Mutations in a minibinder against the MPN domain of FMG_0357

The target is the MPN domain of the UPF0758 protein FMG_0357 from Finegoldia magna.

Target sequence: SLNDPDSVAEIFCNEIGSCDVENFYALLLDTKNRIISKELISKGTINQSIVHPREVFKSAIKKGANSIILVHNHPSGSLIPSNADIEVTKRLDKVGDLVGIQVLDHIIVSSNDSLSMRKGMYF

The binder is a 66-residue minibinder with three helices.

Starting sequence: SAKRRRRARAARAVQELMKDDVSPDIEDTVVDLLLDLSDDDFERAMAQFRRTAAAYLRAKAERDGQ

Structure prediction before any mutation:
Amino acid sequence: SLNDPDSVAEIFCNEIGSCDVENFYALLLDTKNRIISKELISKGTINQSIVHPREVFKSAIKKGANSIILVHNHPSGSLIPSNADIEVTKRLDKVGDLVGIQVLDHIIVSSNDSLSMRKGMYF
Amino acid sequence: SAKRRRRARAARAVQELMKDDVSPDIEDTVVDLLLDLSDDDFERAMAQFRRTAAAYLRAKAERDGQ
Repeated sequence: SLNDPDSVAEIFCNEIGSCDVENFYALLLDTKNRIISKELISKGTINQSIVHPREVFKSAIKKGANSIILVHNHPSGSLIPSNADIEVTKRLDKVGDLVGIQVLDHIIVSSNDSLSMRKGMYF
Repeated sequence: SAKRRRRARAARAVQELMKDDVSPDIEDTVVDLLLDLSDDDFERAMAQFRRTAAAYLRAKAERDGQ
């Protein structure tokens, strides 16, 4: 089961960490933090018009997810969240609180490292 | 119509339970999310929303001293 950012990083660093475009995923998790589904939400620039809470949470509800973890990379390899990253995350977090599907964390990955936005207190 | 009644139910629930804490953008997003669901999923999601909104409001009241 997924209990920390390092476990998420191991799944994604090799897959998207060195990608030259942004990839935004939602991991749908059960009550024991096991992966139900790995959902590609957006490929390309992340912003509120492309990352739609409705689509994320519709899938999560249909698949019976208890919680989700958000993951994305920056083509630059930087782990620093942008203002857009922070705004998208806060919006998803709020919708999640309302519909009962907690956003546990948002992990930014590079080829060999990661940053937890929750641990960094971005949201 | 059935769709209009579901929208009214969802909007009313969000308005009653969240009041001033939910921006119009978030309200619209939650309402639209609820409307995209099958009938069975809609009823389950409405029940879950009512439970989580109640918990959210209790936590907010404790934080605000209300």

The site spans two mostly helical stretches of the target, His52 to Lys62 and Arg91 to Gly100. Nonpolar Pro53, Phe57, Ile61, Val95, Leu98 and Val99 lie among charged residues, most of them positive. All structures and binding outcomes here are computed predictions, not laboratory measurements.

Binder Phe49, in helix 3, rests against target Leu98. What happens when F49G removes its side chain?

Predicted affinity rises sharply, and this mutant becomes the best design so far. Gly49 only grazes target Leu98, Val99 and Gly100. Elsewhere, binder Lys19 and Arg44 gain hydrogen bonds to the target backbone at Asp97 and Ile61, and binder Val30 meets target Val95, although a salt bridge to target Lys58 is lost. The bulky ring probably keeps the surrounding surfaces from settling together.

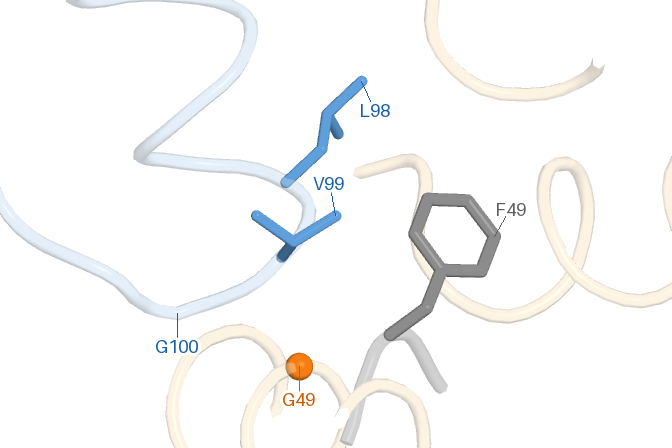
F49G beside target Leu98, Val99 and Gly100, with the old residue gray, the new one orange and the target blue. Each close-up shows one of several predicted models, with close polar atoms joined by dashes; only those that persist from model to model count as bonds in the text.

In helix 2, binder Val30 touches target Val95 and Leu98. How does V30Y fare?

It ranks worse, so valine stays. Tyr30 contacts target Leu98 and Val99 but not Val95, and binder Lys19 loses its hydrogen bond. Tyrosine seems too large for the nonpolar space that valine fills.

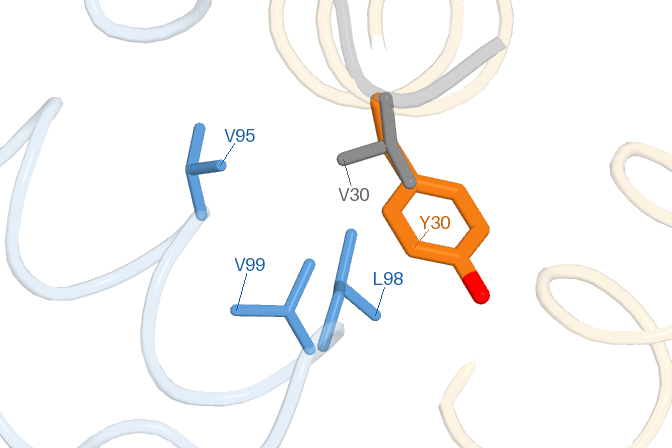
V30Y with target Val95, Leu98 and Val99.

Also in helix 2, binder Thr29 touches target Pro53 and Val95, while binder Asp36 lies against target Arg54 and Lys58, forming a salt bridge with the arginine. What do T29D and D36A do together?

The mutant ranks better, and both mutations are carried forward. Asp29 keeps threonine's contacts and forms a salt bridge with target Arg91, while binder Asp25 loses its own. Ala36 still touches target Arg54. Position 29 may be the better place for an acid facing Arg91, though neither mutation is tested alone.

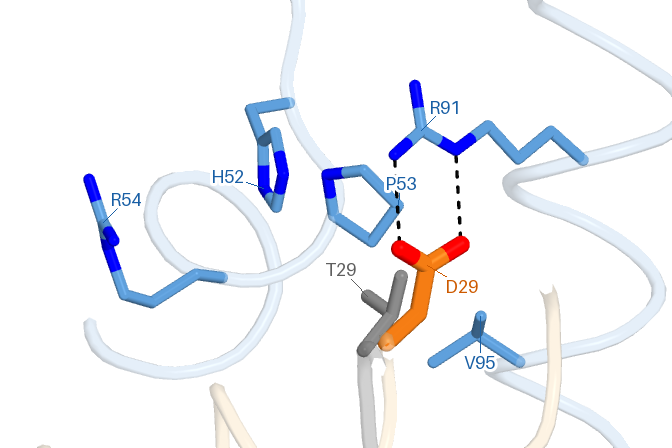
T29D among target Pro53, Arg91 and Val95.

In helix 3, binder Ala45 contacts target Ile61, and binder Gly49 brushes target Leu98 and Val99. What follows from A45T with G49L?

Predicted affinity falls, and neither is kept. Leu49 meets target Leu98, while Thr45 touches target Val99 instead of Ile61. Binder Lys19 and Arg44 lose their hydrogen bonds to the target backbone. Enlarging both residues at once may change how helix 3 sits.

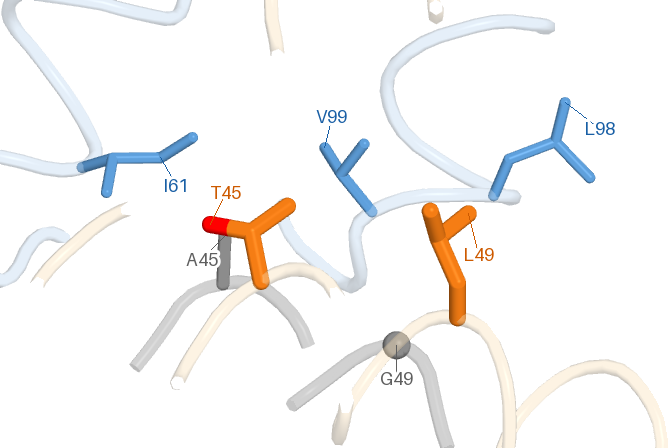
A45T and G49L near target Ile61, Leu98 and Val99.

Binder Met18, in helix 1, and Gly49 both skim target Leu98, while binder Leu33, in helix 2, nestles among target Arg54, Phe57, Lys58 and Ile61. Where does a mutant with M18D, L33R and G49F rank?

It ranks far worse and is dropped. The binder cannot be placed reliably, so its new contacts are unknown. Two new charges near nonpolar surface and the returning ring at position 49 are all plausible causes.

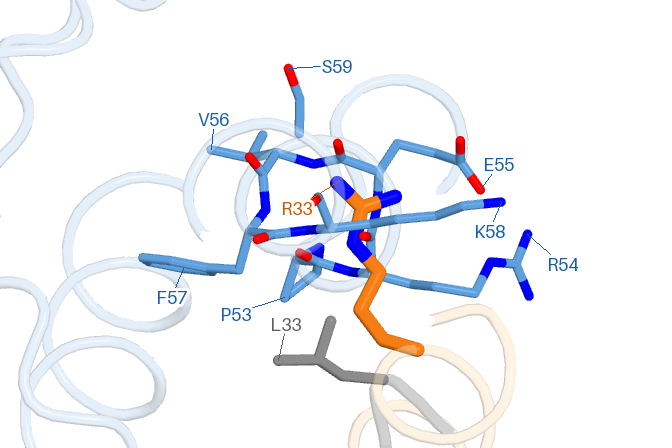
L33R, laid onto the earlier design's pose, with target Arg54, Phe57 and Lys58.

Binder Ile26, in helix 2, lies against target Arg91, Lys94 and Val95. Binder Gln48, in helix 3, hydrogen bonds to the backbone of target Gly100. What is the effect of I26Q with Q48F?

Predicted affinity falls steeply, no dependable binding arrangement emerges, and both are discarded. One mutation makes a nonpolar contact polar, and the other removes a side chain able to hydrogen bond. Either could be responsible.

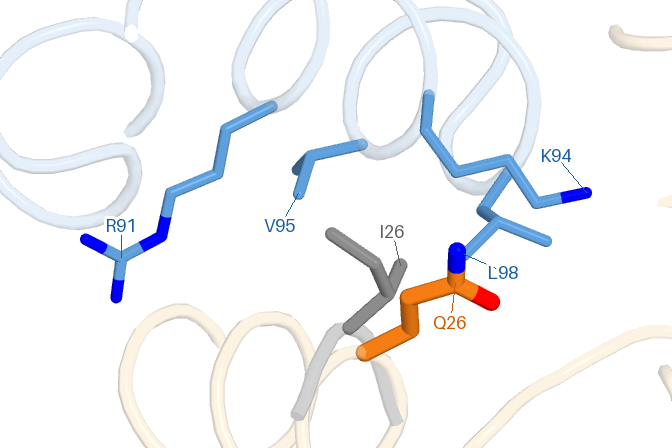
I26Q with target Arg91, Lys94, Val95 and Leu98.

Binder Asp29 pairs with target Arg91. In a loop, binder Leu37 touches target Lys58 and Ile61, and in helix 3, binder Asp41 touches target Ile61 and Lys62. How do D29N, L37M and D41N fare?

Together they rank far worse and are not kept. The binder shifts on the target: Asn29 hydrogen bonds to the backbone of target Arg54, Met37 scarcely reaches target Ile61 and Val99, and Asn41 has no lasting contact. Losing the charge at position 29 may release an anchor, though the other mutations could contribute.

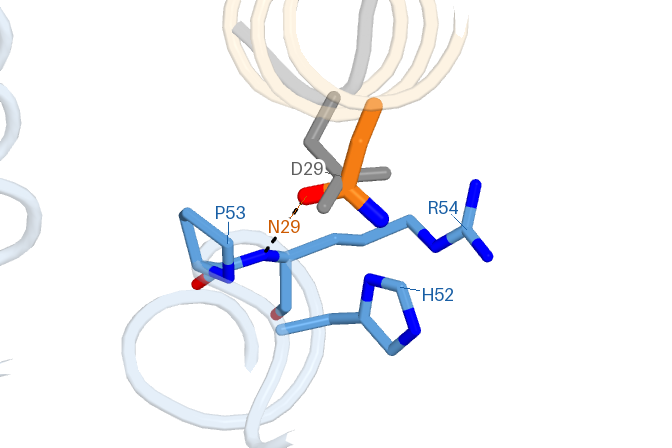
D29N near target His52, Pro53 and Arg54, with the old binder laid onto the new pose.

Binder Gln15, in helix 1, and Asp25, in helix 2, have no steady target partner, and binder Gly49 lightly touches target Leu98 and Val99. What comes of Q15L, D25R and G49L?

Predicted affinity rises, making this the best design so far. Leu49 rests on target Leu98, which Leu15 grazes, and Arg25 lies against target Arg91 despite their like charges. Binder Met18 settles on Leu98 too, and binder Asp21 gains a salt bridge and a backbone hydrogen bond with target Lys94, while binder Lys19 loses its contacts. Closer packing around Leu98 may help. However, G49L also appears in a mutant that ranks worse, so it cannot take the credit alone.

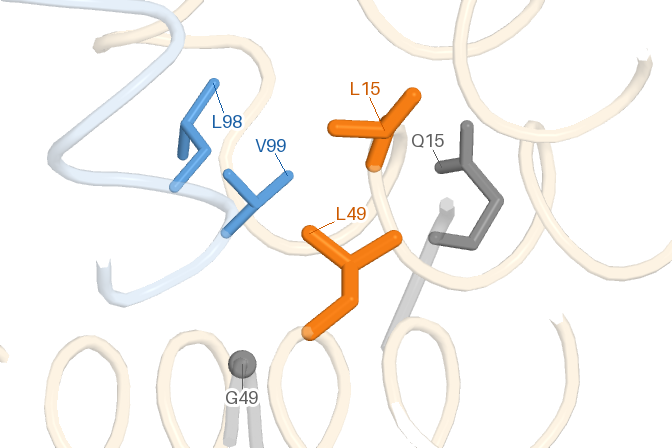
G49L and Q15L with target Leu98 and Val99.

Binder Asp21 makes those two bonds to target Lys94 from a loop. Does lengthening it with D21E matter?

The ranking barely moves, and aspartate stays. Glu21 keeps the backbone hydrogen bond but loses the salt bridge, suggesting that this charge pair adds little.

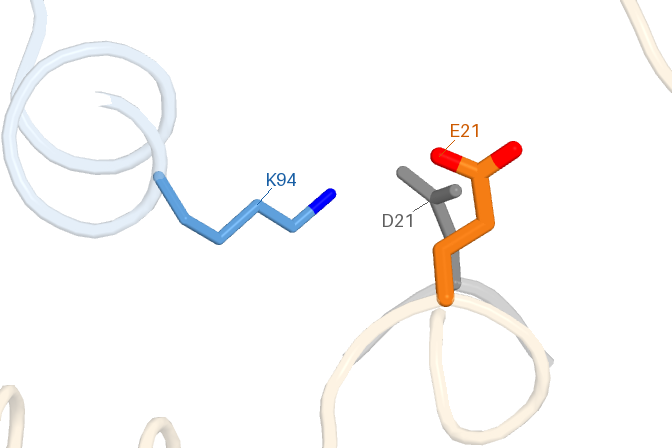
D21E beside target Lys94.

Binder Thr52, in helix 3, touches target Leu98 and hydrogen bonds to its backbone. What does T52R do?

Predicted affinity is about level, so threonine remains. Arg52 loses the hydrogen bond, still touches Leu98 and forms a salt bridge with target Asp97. Repulsion from nearby target Lys94 may offset that gain.

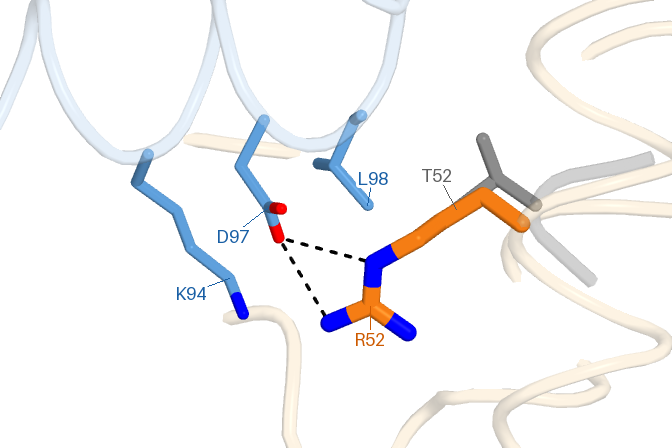
T52R with target Lys94, Asp97 and Leu98.

Binder Asp32, in helix 2, forms a salt bridge with target Arg54. In helix 3, binder Arg44 skims target Ile61, and binder Thr52 contacts target Leu98. How do D32Q, R44L and T52W rank?

They rank about the same and are not adopted. Gln32 hydrogen bonds to target Arg54, Leu44 has no stable contact, and Trp52 lies on target Asp97 and Leu98. The new interactions may roughly replace the old.

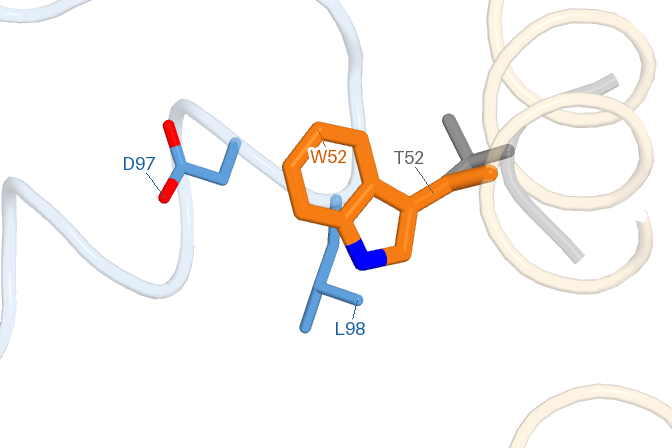
T52W beside target Asp97 and Leu98.

Binder Leu33 still sits among target Arg54, Phe57, Lys58 and Ile61. What happens with L33R alone?

Predicted affinity falls sharply, leaving no trustworthy placement, and leucine stays. Arginine probably brings a positive charge into a nonpolar patch already flanked by positive residues. This mutation could by itself explain the result of the earlier triple mutant containing it.

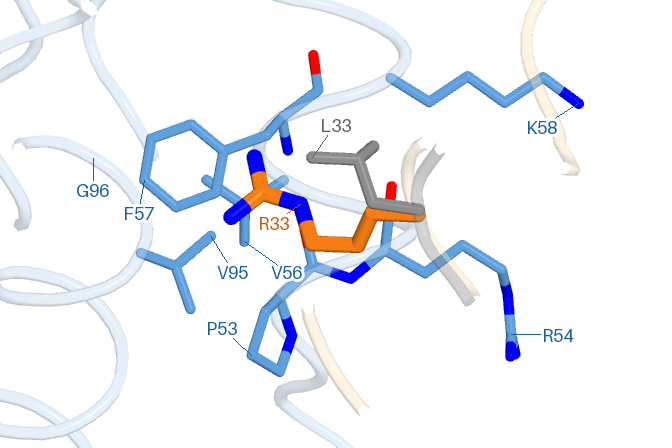
L33R, laid onto the earlier design's pose, near target Arg54, Phe57, Lys58 and Val95.

Binder Asp21 and Asp29 pair with target Lys94 and Arg91, respectively, and binder Leu49 rests on target Leu98. What follows from D21W, D29E and L49W?

This mutant ranks far worse and is set aside. Glu29 keeps its salt bridge, and both tryptophans contact target Leu98, with Trp49 hydrogen bonding to its backbone. Position 21 lets go of target Lys94, and binder Val30, Gln48 and Thr52 each lose an interaction. Crowding around Leu98 is a likely cause, consistent with the effect of phenylalanine at position 49.

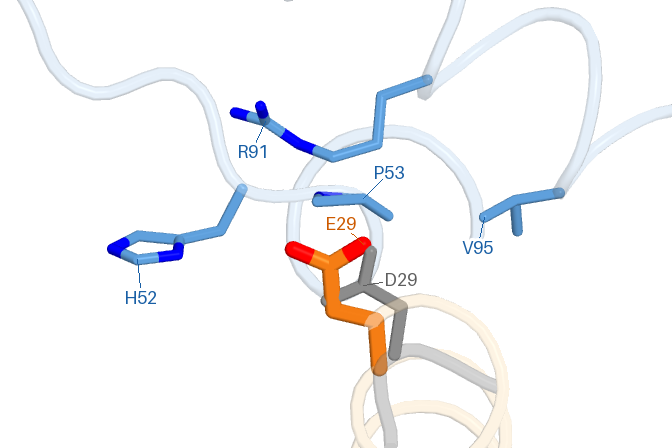
D29E with target Pro53, Arg91 and Val95.

Binder Glu16, in helix 1, has no regular target contact, while binder Arg25 and Thr52 touch target Arg91 and Leu98. What do E16G, R25Q and T52S change?

Predicted affinity holds roughly steady, and none is kept. Gly16 stays out of contact, Gln25 still touches target Arg91, and Ser52 hydrogen bonds to the target backbone at Asp97 and Leu98. The positive charge at position 25 appears dispensable.

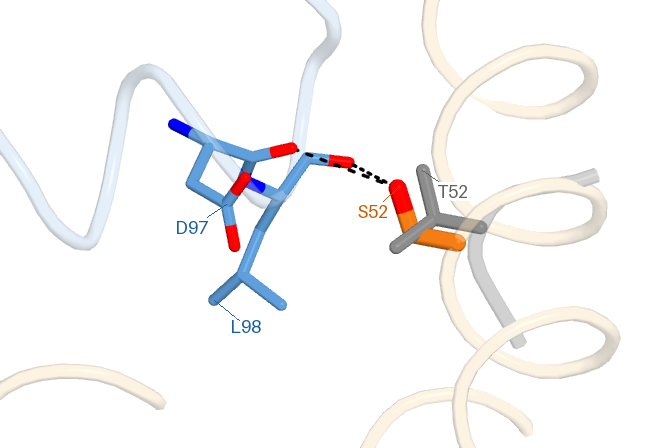
T52S with target Asp97 and Leu98.

In helix 3, binder Ala55 has no steady partner, unlike Thr52 with its bond to target Leu98. How does T52S fare with A55E?

The pair ranks about level with the best design so far, which stands. Ser52 makes the same hydrogen bonds as before, Glu55 finds no partner, and binder Asp21 loses its backbone hydrogen bond. Serine's hydroxyl seems able to stand in for threonine's.

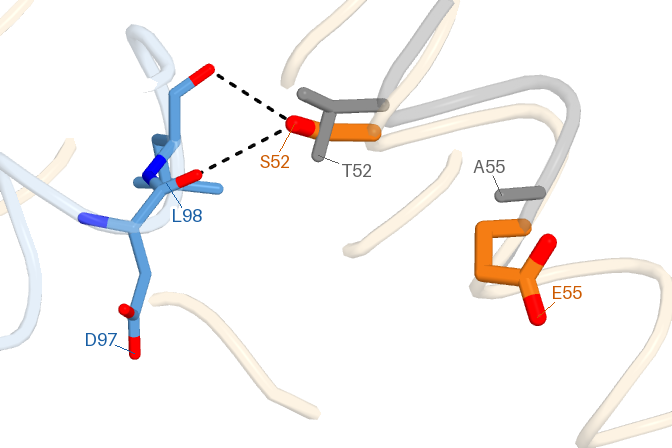
T52S and A55E with target Asp97 and Leu98.

Neither binder Glu16 nor binder Asp28, in helix 2, consistently touches the target. What results from E16G with D28N?

There is little change in rank, and neither is adopted. The new residues also lack steady contacts, which probably explains the tolerance.

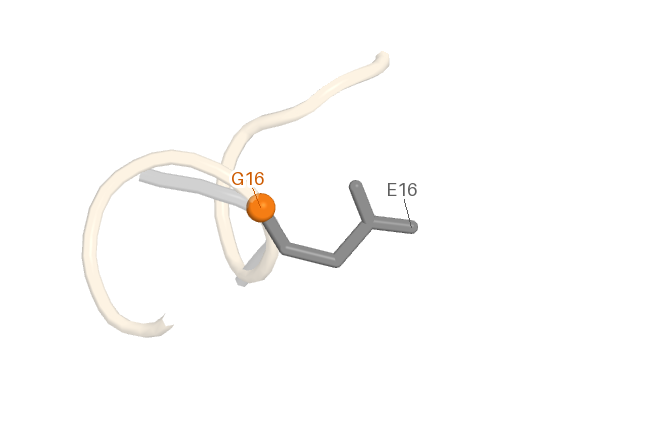
E16G, with no target residue close enough to be drawn.

Binder Ala10, in helix 1, has no lasting contact, while binder Asp41 and Thr52 touch target Ile61 and Leu98. Where do A10E, D41L and T52S leave the design?

Predicted affinity is essentially unchanged, and the mutations are not kept. Glu10 has no partner, Leu41 touches target Ile61 and Lys62, and Ser52 retains the hydrogen bond to target Leu98. Position 41 does not seem to need an acid.

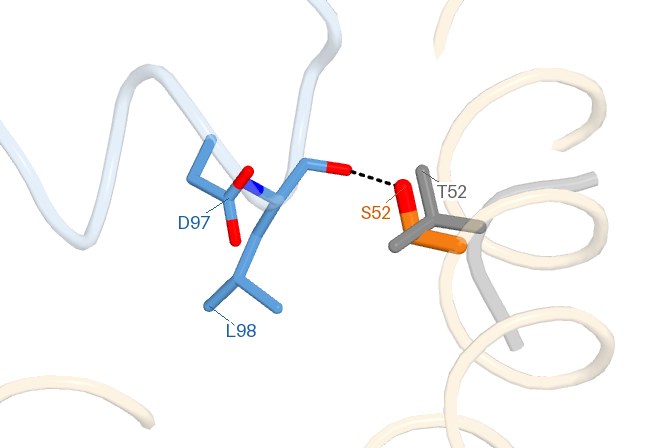
T52S near target Asp97 and Leu98.

The best design overall is the mutant that adds Q15L, D25R and G49L. It ranks far better than the start, from which it differs by Q15L, D25R, T29D, D36A and F49L, and its interface is predicted with confidence.

Final sequence: SAKRRRRARAARAVLELMKDDVSPRIEDDVVDLLLALSDDDFERAMAQLRRTAAAYLRAKAERDGQ

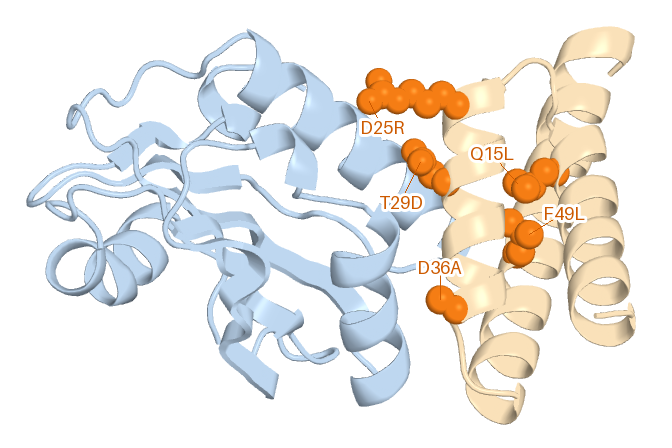
The final complex, with the target pale blue, the binder pale orange and side chains that differ from the start as orange spheres.

The predictions favor a binder whose helix 2 carries the interface with aliphatic side chains: Ile26 and Val30 against target Val95, and Leu33 against target Phe57 and Ile61, with binder Leu37 alongside. They also favor an acid at binder position 29 facing target Arg91, though that evidence comes from combined mutations. At binder position 32, either aspartate or glutamine can engage target Arg54.

Around target Leu98, the predictions favor moderate nonpolar packing from binder Met18, Val22, Val30 and Leu49, with glycine also workable at 49. Binder Gln48 covers target Val99 and Gly100, and binder position 52 accepts small, large or charged side chains. The changes to avoid are arginine at binder position 33, aromatic bulk at 30 or 49, and the combinations I26Q with Q48F, A45T with G49L, and D29N with L37M and D41N.